The target is a Clostridium phage protein of the HK97 gp10 family, possibly just one domain of it. The site spans several helices, a stretch of strand and neighbouring loops. The binder is a 63-residue minibinder with three strands followed by two helices.

Target sequence: MSVDVELTGISELIEKLQATNAKFNSVENKALKAGARPILDDMKTTKAFKDRSGDLRDDLSIGSIRSKNGIKSIQIGIDKNDISAVYYGKFIEFGSSHEVAKPFIQPAYERHKKEAVEIIKEEIRQALK

Starting binder: EILYERPGYRIVEEDGKLFLEFYIPESEWQEFNIERLVEVMNLGEEEKERVAKAFEKIFEEEQ

Computed backbone of the complex, before any changes:
């Protein structure tokens, strides 16, 4: 009985946290978007391609947030259903039989991944106050 | 279609989109939840440890 009371108390605290999870979803989504910003900005400053009318660079944006099995992810890239920009961006990133790869997506993530995590953590900590 | 994949992120072409997709590991989300409980309930270090263990049990049972 006494041991079970202590475990019940912790379970009640966890249940209380889960009941307020909707408020945390908004905070988590805001934090993910804030962390994605440096990665997006890096992509937008790439020299891997020259601007053209209707640019790939202008199509880059922060996209959807997905949640699966309690894990949230965020999308950064071409979110406008622009087939020409997608085709061009893909060939720049990975290359083709006619062009050497000039990656701009992967390096933007790698350069800023630690910064993104720290921004996300700080945003959530601020919201906890 | 997954064009490139590594732990923690991937590059995907899907539904007329091309994007980097990255995620925060489940352990990071659990840490944030624990920090919230500590602040709201003014928990001590010993209670924090018990909460952390309870979160681990819940996560394992949901797998």
């Amino acid at each position: 009985m006494s041991v079970d009371v202590e475990l019940t108390g912790i379970s009640e605290l966890i249940e209380k946290l889960q009941a307020t999870n909707a408020k945390f979803n908004s905070v988590e989504n805001k934090a993910l978007k804030a962390g994605a910003r440096p990665i997006l900005d890096d992509m937008k400053t790439t020299k891997a391609f020259k601007d053209r009318s209707g640019d790939l660079r202008d199509d880059l944006s922060i996209g959807s947030i997905r949640s699966k099995n309690g894990i949230k992810s965020i999308q950064i890239g071409i979110d406008k259903n622009d087939i020409s920009a997608v085709y061009y961006g893909k060939f720049i990133e990975f290359g083709s039989s006619h062009e050497v790869a000039k990656p701009f997506i992967q390096p933007a993530y790698e350069r800023h991944k630690k910064e993104a995590v720290e921004i996300i953590k700080e945003e959530i900590r601020q919201a906890l106050k | 279609e997954i064009l490139y994949e590594r732990p923690g992120y991937r590059i995907v072409e899907e539904d007329g989109k091309l994007f980097l997709e990255f995620y925060i590991p489940e352990s990071e989300w659990q840490e944030f939840n624990i920090e919230r409980l500590v602040e709201v309930m003014n928990l001590g270090e010993e209670e924090k440890e018990r909460v952390a263990k309870a979160f681990e049990k819940i996560f394992e049972e949901e797998q």

All structures and binding outcomes here are computed predictions, not laboratory measurements. Edits always name binder residues, and each mutant is built on the running best, which changes only when an edit is carried forward.

Q: Binder Arg10 sits near target Arg66, while Lys17 forms a salt bridge with target Asp79. Is R10E/K17F predicted to retain, exceed or fall short of the starting design's binding?

A: It falls short, and its pose is uncertain. Losing the salt bridge may outweigh relieving the repulsion between arginines, but the edits are not tested separately.

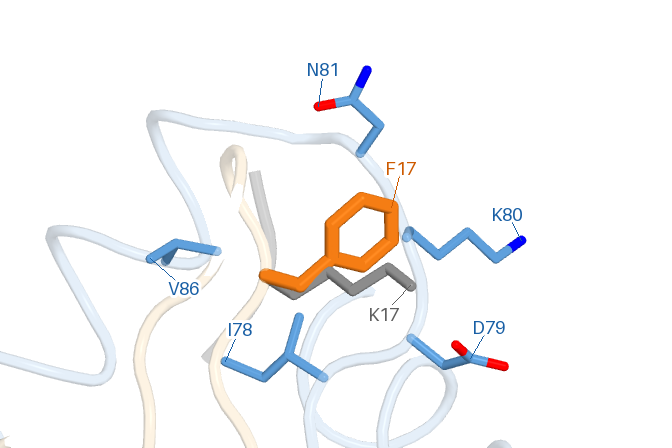
K17F near target Asp79, Asn81 and Val86, with the old side chain gray, the new one orange and target residues blue. Throughout, dashed lines are the polar contacts of just the one model drawn; the text goes by what most predictions agree on, which may be fewer bonds.

Q: On the third strand, binder Leu18 nestles among target Ile78, Val86, Gly89, Lys90 and Ile105, and Tyr23 touches target Ile71 and Ser73. Is L18F/Y23F predicted to outperform the running best?

A: No, it underperforms and cannot be placed reliably. A ring may crowd the leucine's pocket, though either edit could be responsible.

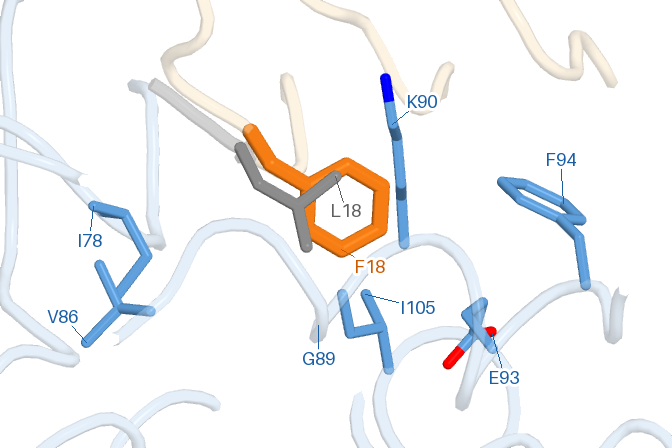
L18F among target Ile78, Val86, Lys90 and Ile105.

Q: Binder Tyr23 rests against target Ile71 and Ser73. Does Y23L alone help or hurt predicted binding?

A: It helps, and is carried forward. Leucine keeps the Ile71 contact, binder Glu26 gains a backbone hydrogen bond to target Gly70, and binder Phe32 reaches target Val117 and Ile120. The smaller side chain may let the first helix settle closer.

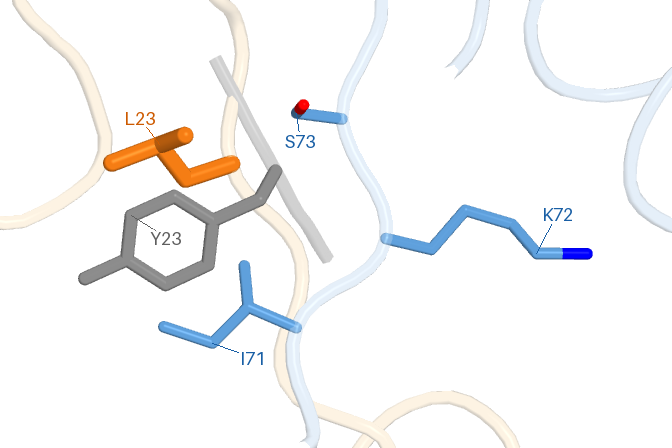
Y23L beside target Ile71, Lys72 and Ser73.

Q: Binder Leu20 pairs its backbone with target Ile76 and leans on target Ile105 and Tyr109. Is L20A expected to hold on as well as before?

A: No, it holds on less well. The backbone pairing survives, but both side-chain contacts vanish, probably leaving a hydrophobic hollow unfilled.

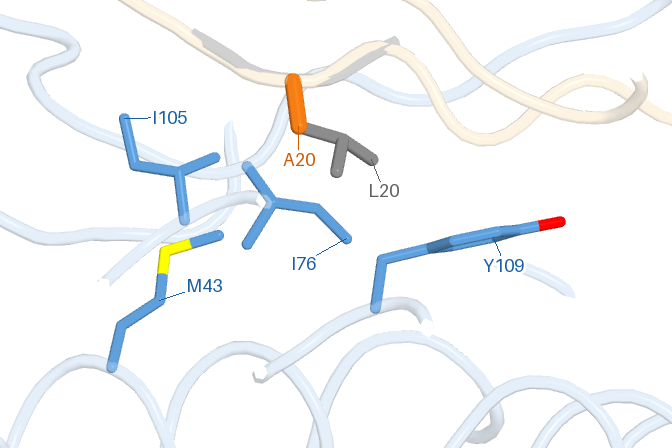
L20A facing target Met43, Ile76, Ile105 and Tyr109.

Q: Met41, in the binder's first helix, touches target Ile10 and Leu13. Does M41Y retain, exceed or fall short of the running best's predicted binding?

A: It roughly retains it, so methionine stays. Tyrosine touches only Leu13, suggesting that this position tolerates a ring without profiting from it.

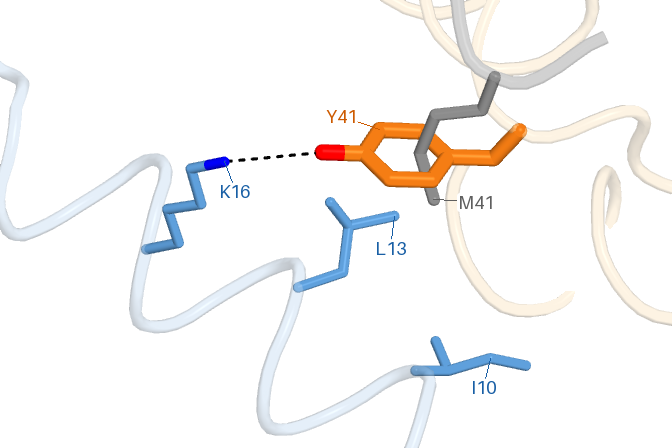
M41Y near target Ile10, Leu13 and Lys16.

Q: Binder Leu18 fills its pocket by target Ile78, Glu39 pairs with target Arg125, and Phe55 touches target Ile14. Is L18W/E39D/F55S predicted to outperform the running best?

A: No, it underperforms. Aspartate keeps the salt bridge, and serine makes no lasting contact. Tryptophan reaches target Leu56, Leu60 and Phe104 but leaves Lys90. Both mutants with a ring at position 18 lose ground, which hints at crowding, although neither isolates that edit.

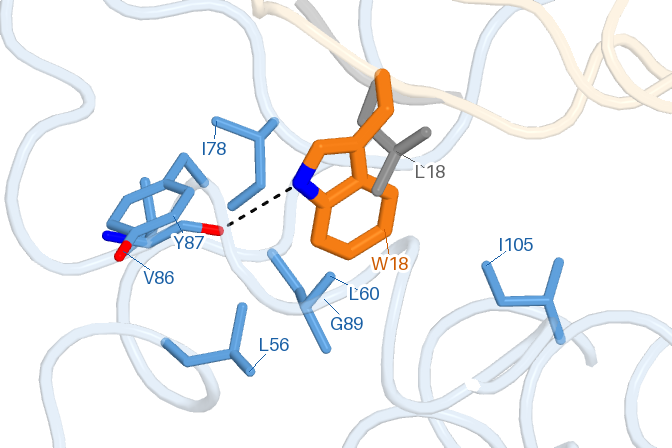
L18W among target Leu56, Leu60, Ile78 and Ile105.

Q: Binder Leu20 lies against target Ile105 and Tyr109. Does L20I help or hurt modelled binding?

A: It hurts badly, leaving no dependable pose. Isoleucine matches leucine in size but branches nearer the backbone. Together with the alanine result, this suggests that the hollow needs leucine's shape as well as its bulk.

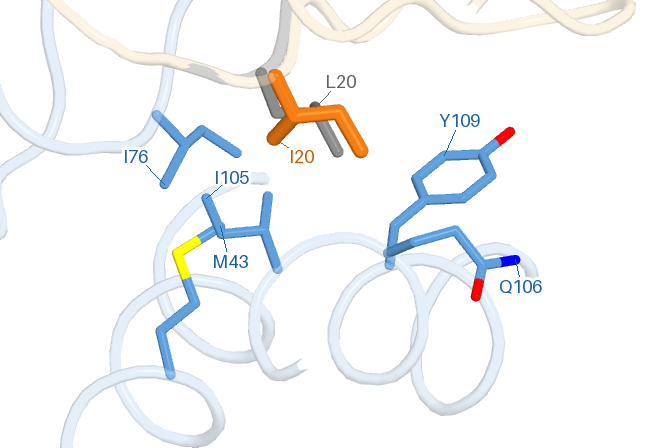
L20I facing target Met43, Ile105 and Tyr109.

Q: Binder Phe32 covers target Val117, Ile120, Lys121 and Ile124, and loop residue Leu43 touches target Ile10. Is F32L/L43H predicted to hold on as well as before?

A: No, far less well, and its placement is doubtful. One edit shrinks a broad hydrophobic contact and the other makes a greasy contact polar, so either could contribute.

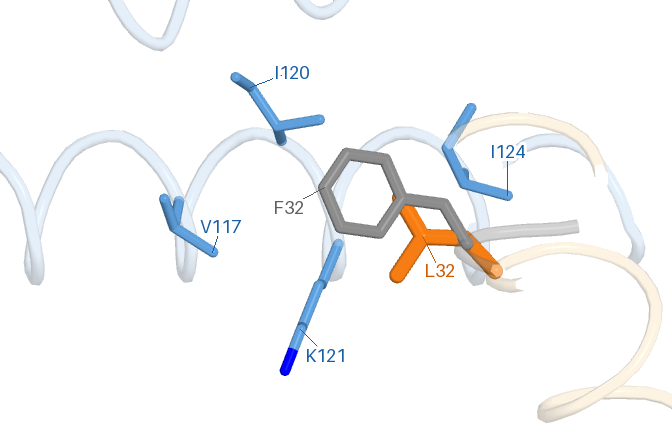
F32L beside target Val117, Ile120, Lys121 and Ile124.

Q: Ile58, in the binder's second helix, touches target Ile14. Is I58L expected to retain, exceed or fall short of the running best's binding?

A: It about retains it and is not kept. Leucine meets target Ile14 and Gln18, and this spot seems less particular about branching than position 20.

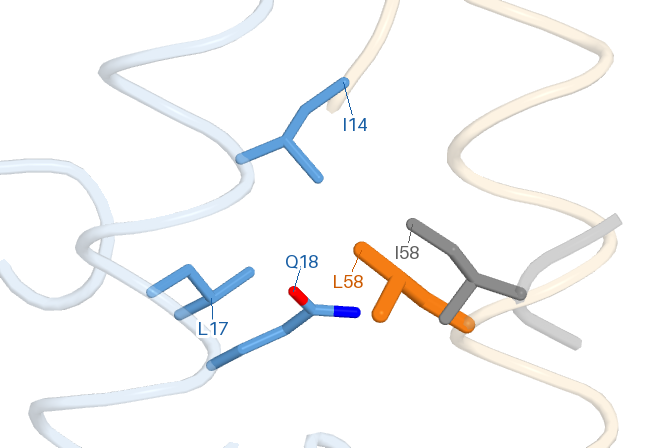
I58L near target Ile14, Leu17 and Gln18, with the old binder laid onto the new pose.

Q: Trp29, in the binder's first helix, contacts target Glu28, Leu32, Lys72, Ile120 and Ile124. Is W29L predicted to outperform the running best?

A: Yes, it outperforms and is carried forward. Leucine keeps only Glu28 and Lys72, but binder Ile24 now meets target Lys72, and binder Glu26 hydrogen-bonds to target Ser67. Removing the bulky ring may let its neighbours fit better.

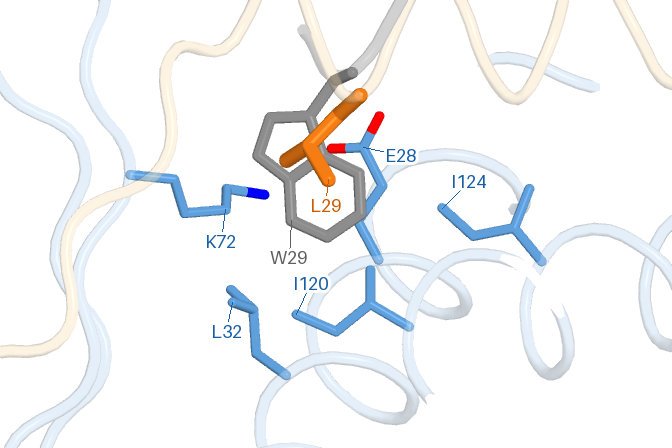
W29L among target Glu28, Leu32, Lys72 and Ile124.

Q: Glu62, near the binder's end, hydrogen-bonds to target Asn21. Does E62K help or hurt predicted binding?

A: Neither, so it is set aside. Lysine only grazes Asn21, suggesting that this hydrogen bond contributes little.

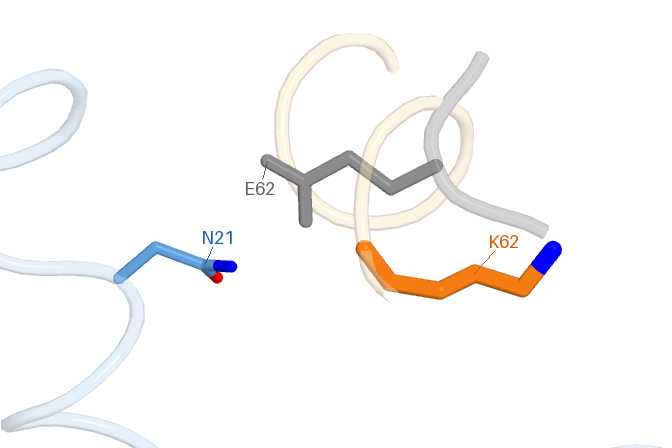
E62K beside target Asn21.

Q: Binder Asn33 hydrogen-bonds to target Glu28 and touches Leu128, while binder Glu62 bonds to target Asn21. Is N33Y/E62N expected to hold on as well as before?

A: Yes, and even better, so both edits are kept. Asn62 preserves the Asn21 bond. Tyr33 lies against target Phe24, Glu28, Ile124 and Leu128, hydrogen-bonding to Glu28 and the Phe24 backbone. A ring with a polar tip plausibly suits this mixed surface, though its share of the gain is untested.

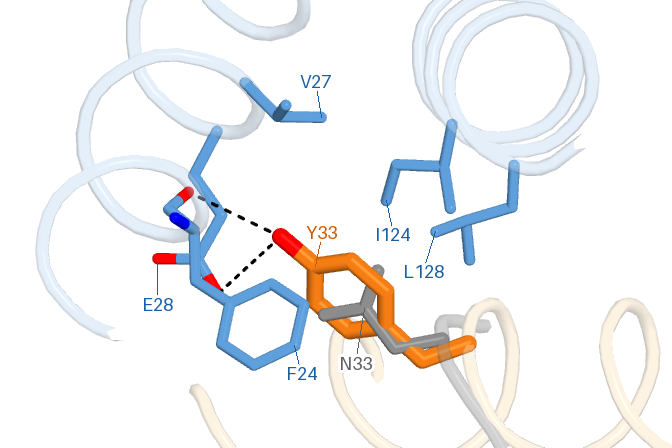
N33Y among target Phe24, Glu28, Ile124 and Leu128.

Q: Binder Gly16 skims the target loop around Asn81, and Glu21 only brushes target Arg66, Ile74 and Gln75. Does G16N/E21Y retain, exceed or fall short of the running best's predicted binding?

A: It more or less retains it and is not adopted. Asparagine hydrogen-bonds to target Asn81 and the Asp82 backbone, and tyrosine to target Arg66 and Gln75. Such bonds may merely replace those made with water.

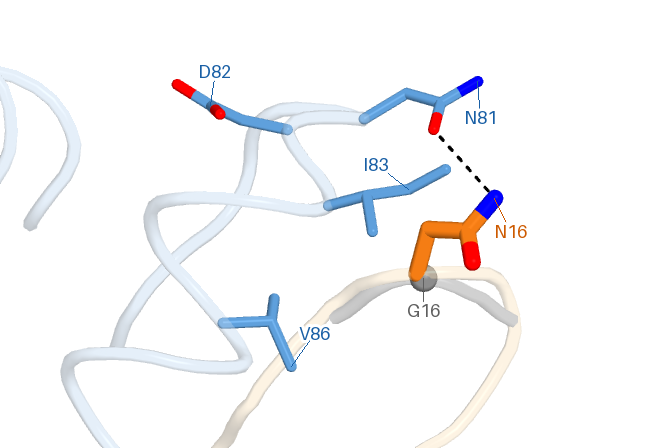
G16N beside target Asn81, Asp82 and Ile83.

Q: Binder Phe22 sits among target Ile39, Ile74, Tyr109, Ala116 and Ile120. Phe32 covers the target helix around Ile120, and Val51 touches target Leu13. Is F22M/F32Y/V51P predicted to outperform the running best?

A: No, they perform about alike, and the running best stands. Methionine fills much the same pocket, tyrosine keeps most of the old ring's contacts, and proline meets target Lys129 instead. Largely preserved hydrophobic packing may explain the tie.

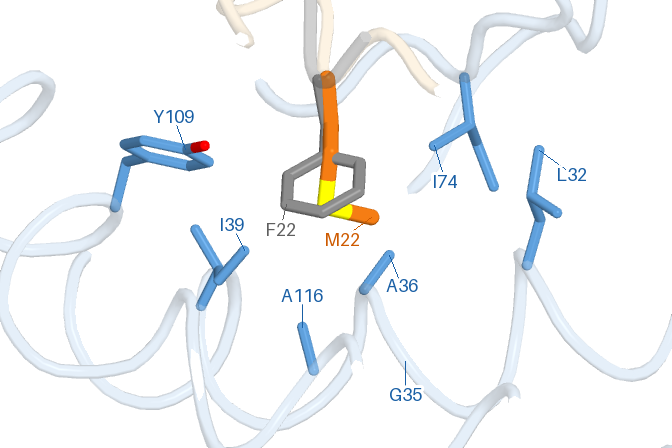
F22M among target Ala36, Ile39, Ile74 and Tyr109.

Q: Binder Glu26 hydrogen-bonds to target Ser67 and the Gly70 backbone, while Lys57 has no lasting target contact. Does E26D/K57E help or hurt computed binding?

A: It helps, and both edits are carried forward. Aspartate keeps the backbone bond and gives up Ser67 for a salt bridge with target Lys72. Glu57 hydrogen-bonds to target Gln18. Either new interaction could account for the gain.

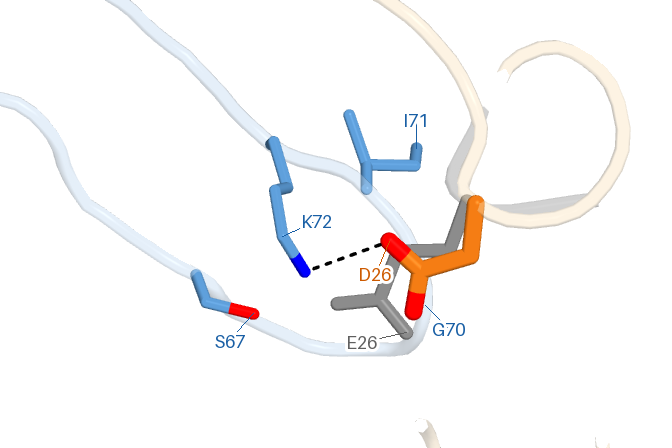
E26D near target Ser67, Gly70 and Lys72.

Q: Binder Tyr4 touches target Phe94, Arg50 contacts target Ile10, Ser11 and Ile14, and Asn62 bonds to target Asn21 and Asn25. Is Y4K/R50E/N62Q predicted to hold on as well as before?

A: Yes, and better still, so it becomes the running best. Lysine keeps Phe94 and hydrogen-bonds to target Gln106, while glutamate keeps only Ile10. The longer glutamine reaches target Glu28 and Lys72 with hydrogen bonds. These new polar links may help, but no edit can be singled out.

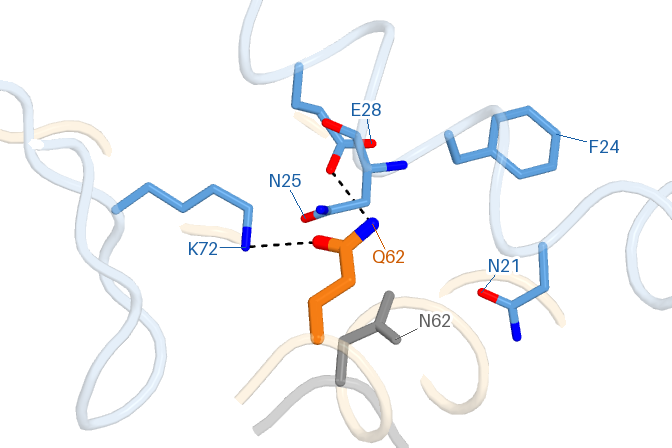
N62Q among target Asn21, Asn25, Glu28 and Lys72.

Q: Binder Arg36 lies against target Arg125 and Leu128 and hydrogen-bonds to their backbones, despite sharing Arg125's charge. Is R36D predicted to retain, exceed or fall short of the running best's binding?

A: It falls far short. Aspartate still touches both residues but loses the bond to Leu128, and binder Leu29 and Tyr33 also lose contacts. Arginine's reach and hydrogen-bond donors probably matter more here than the charge repulsion.

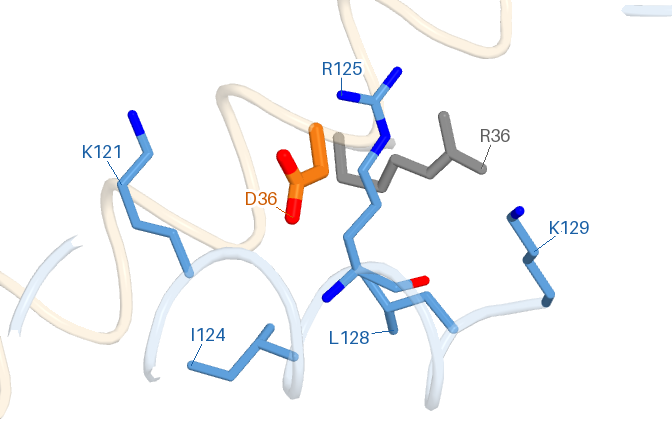
R36D beside target Arg125, Leu128 and Lys129.

Q: Phe19, on the binder's third strand, rests on target Gln75. Is F19Y expected to outperform the running best?

A: No, they perform much alike, so phenylalanine stays. Tyrosine adds a hydrogen bond to Gln75 while binder Glu14 loses its salt bridge to target Arg66, and the two effects may cancel.

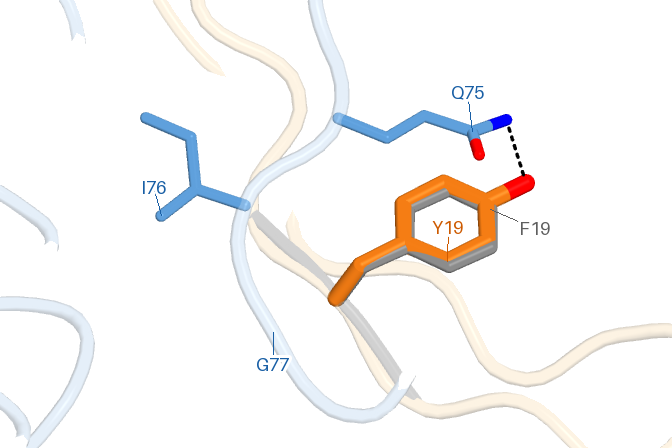
F19Y beside target Gln75, Ile76 and Gly77.

Q: Binder Glu28 grazes target Val117, and Glu47 touches target Ile10. Does E28K/E47S help or hurt predicted binding?

A: It hurts greatly. Neither new residue keeps a stable target contact, and binder Tyr9, Leu29 and Tyr33 lose interactions too. The modest original contacts do not readily explain so large a drop.

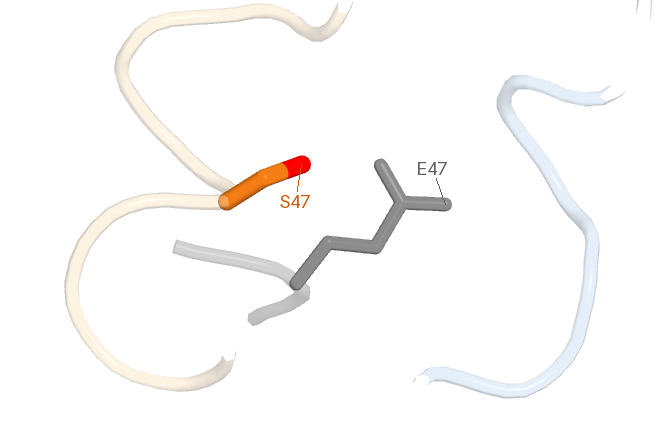
E47S with the old binder laid onto the new pose and no target residue close enough to draw.

The best design overall is the Y4K/R50E/N62Q mutant, which relative to the start carries Y4K/Y23L/E26D/W29L/N33Y/R50E/K57E/E62Q. It is predicted to bind far better than the starting design, and its interface is modelled with confidence.

Final binder: EILKERPGYRIVEEDGKLFLEFLIPDSELQEFYIERLVEVMNLGEEEKEEVAKAFEEIFEEQQ

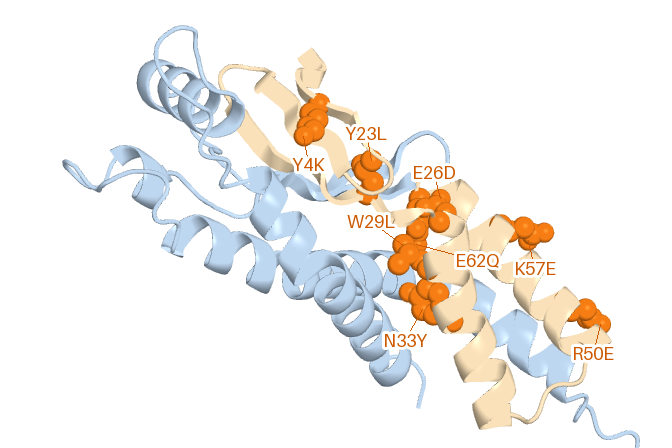
The whole final complex, with the target pale blue, the binder pale orange and side chains that differ from the start as orange spheres.

The predictions favor a binder strand that pairs with the target backbone from Lys72 to Ile78 and presents well-fitted hydrophobic side chains. Binder position 20 wants leucine against target Ile105 and Tyr109. Leucine also looks safest at 18, while 22 appears to accept phenylalanine or methionine.

At binder positions 23 and 29, leucine is favored over the original large rings. The target's last helix appears to suit an aromatic residue at 32, tyrosine at 33 and arginine at 36. Aspartate at 26, lysine at 4 and glutamine at 62 supply polar links, though each arrives alongside other edits.

The predictions argue against alanine or isoleucine at 20 and aspartate at 36. Less certainly, they discourage rings at 18 and the loss of binder Lys17, Glu28, Leu43 or Glu47. Extra hydrogen bonds from positions 16, 19 and 21 bring no clear predicted gain.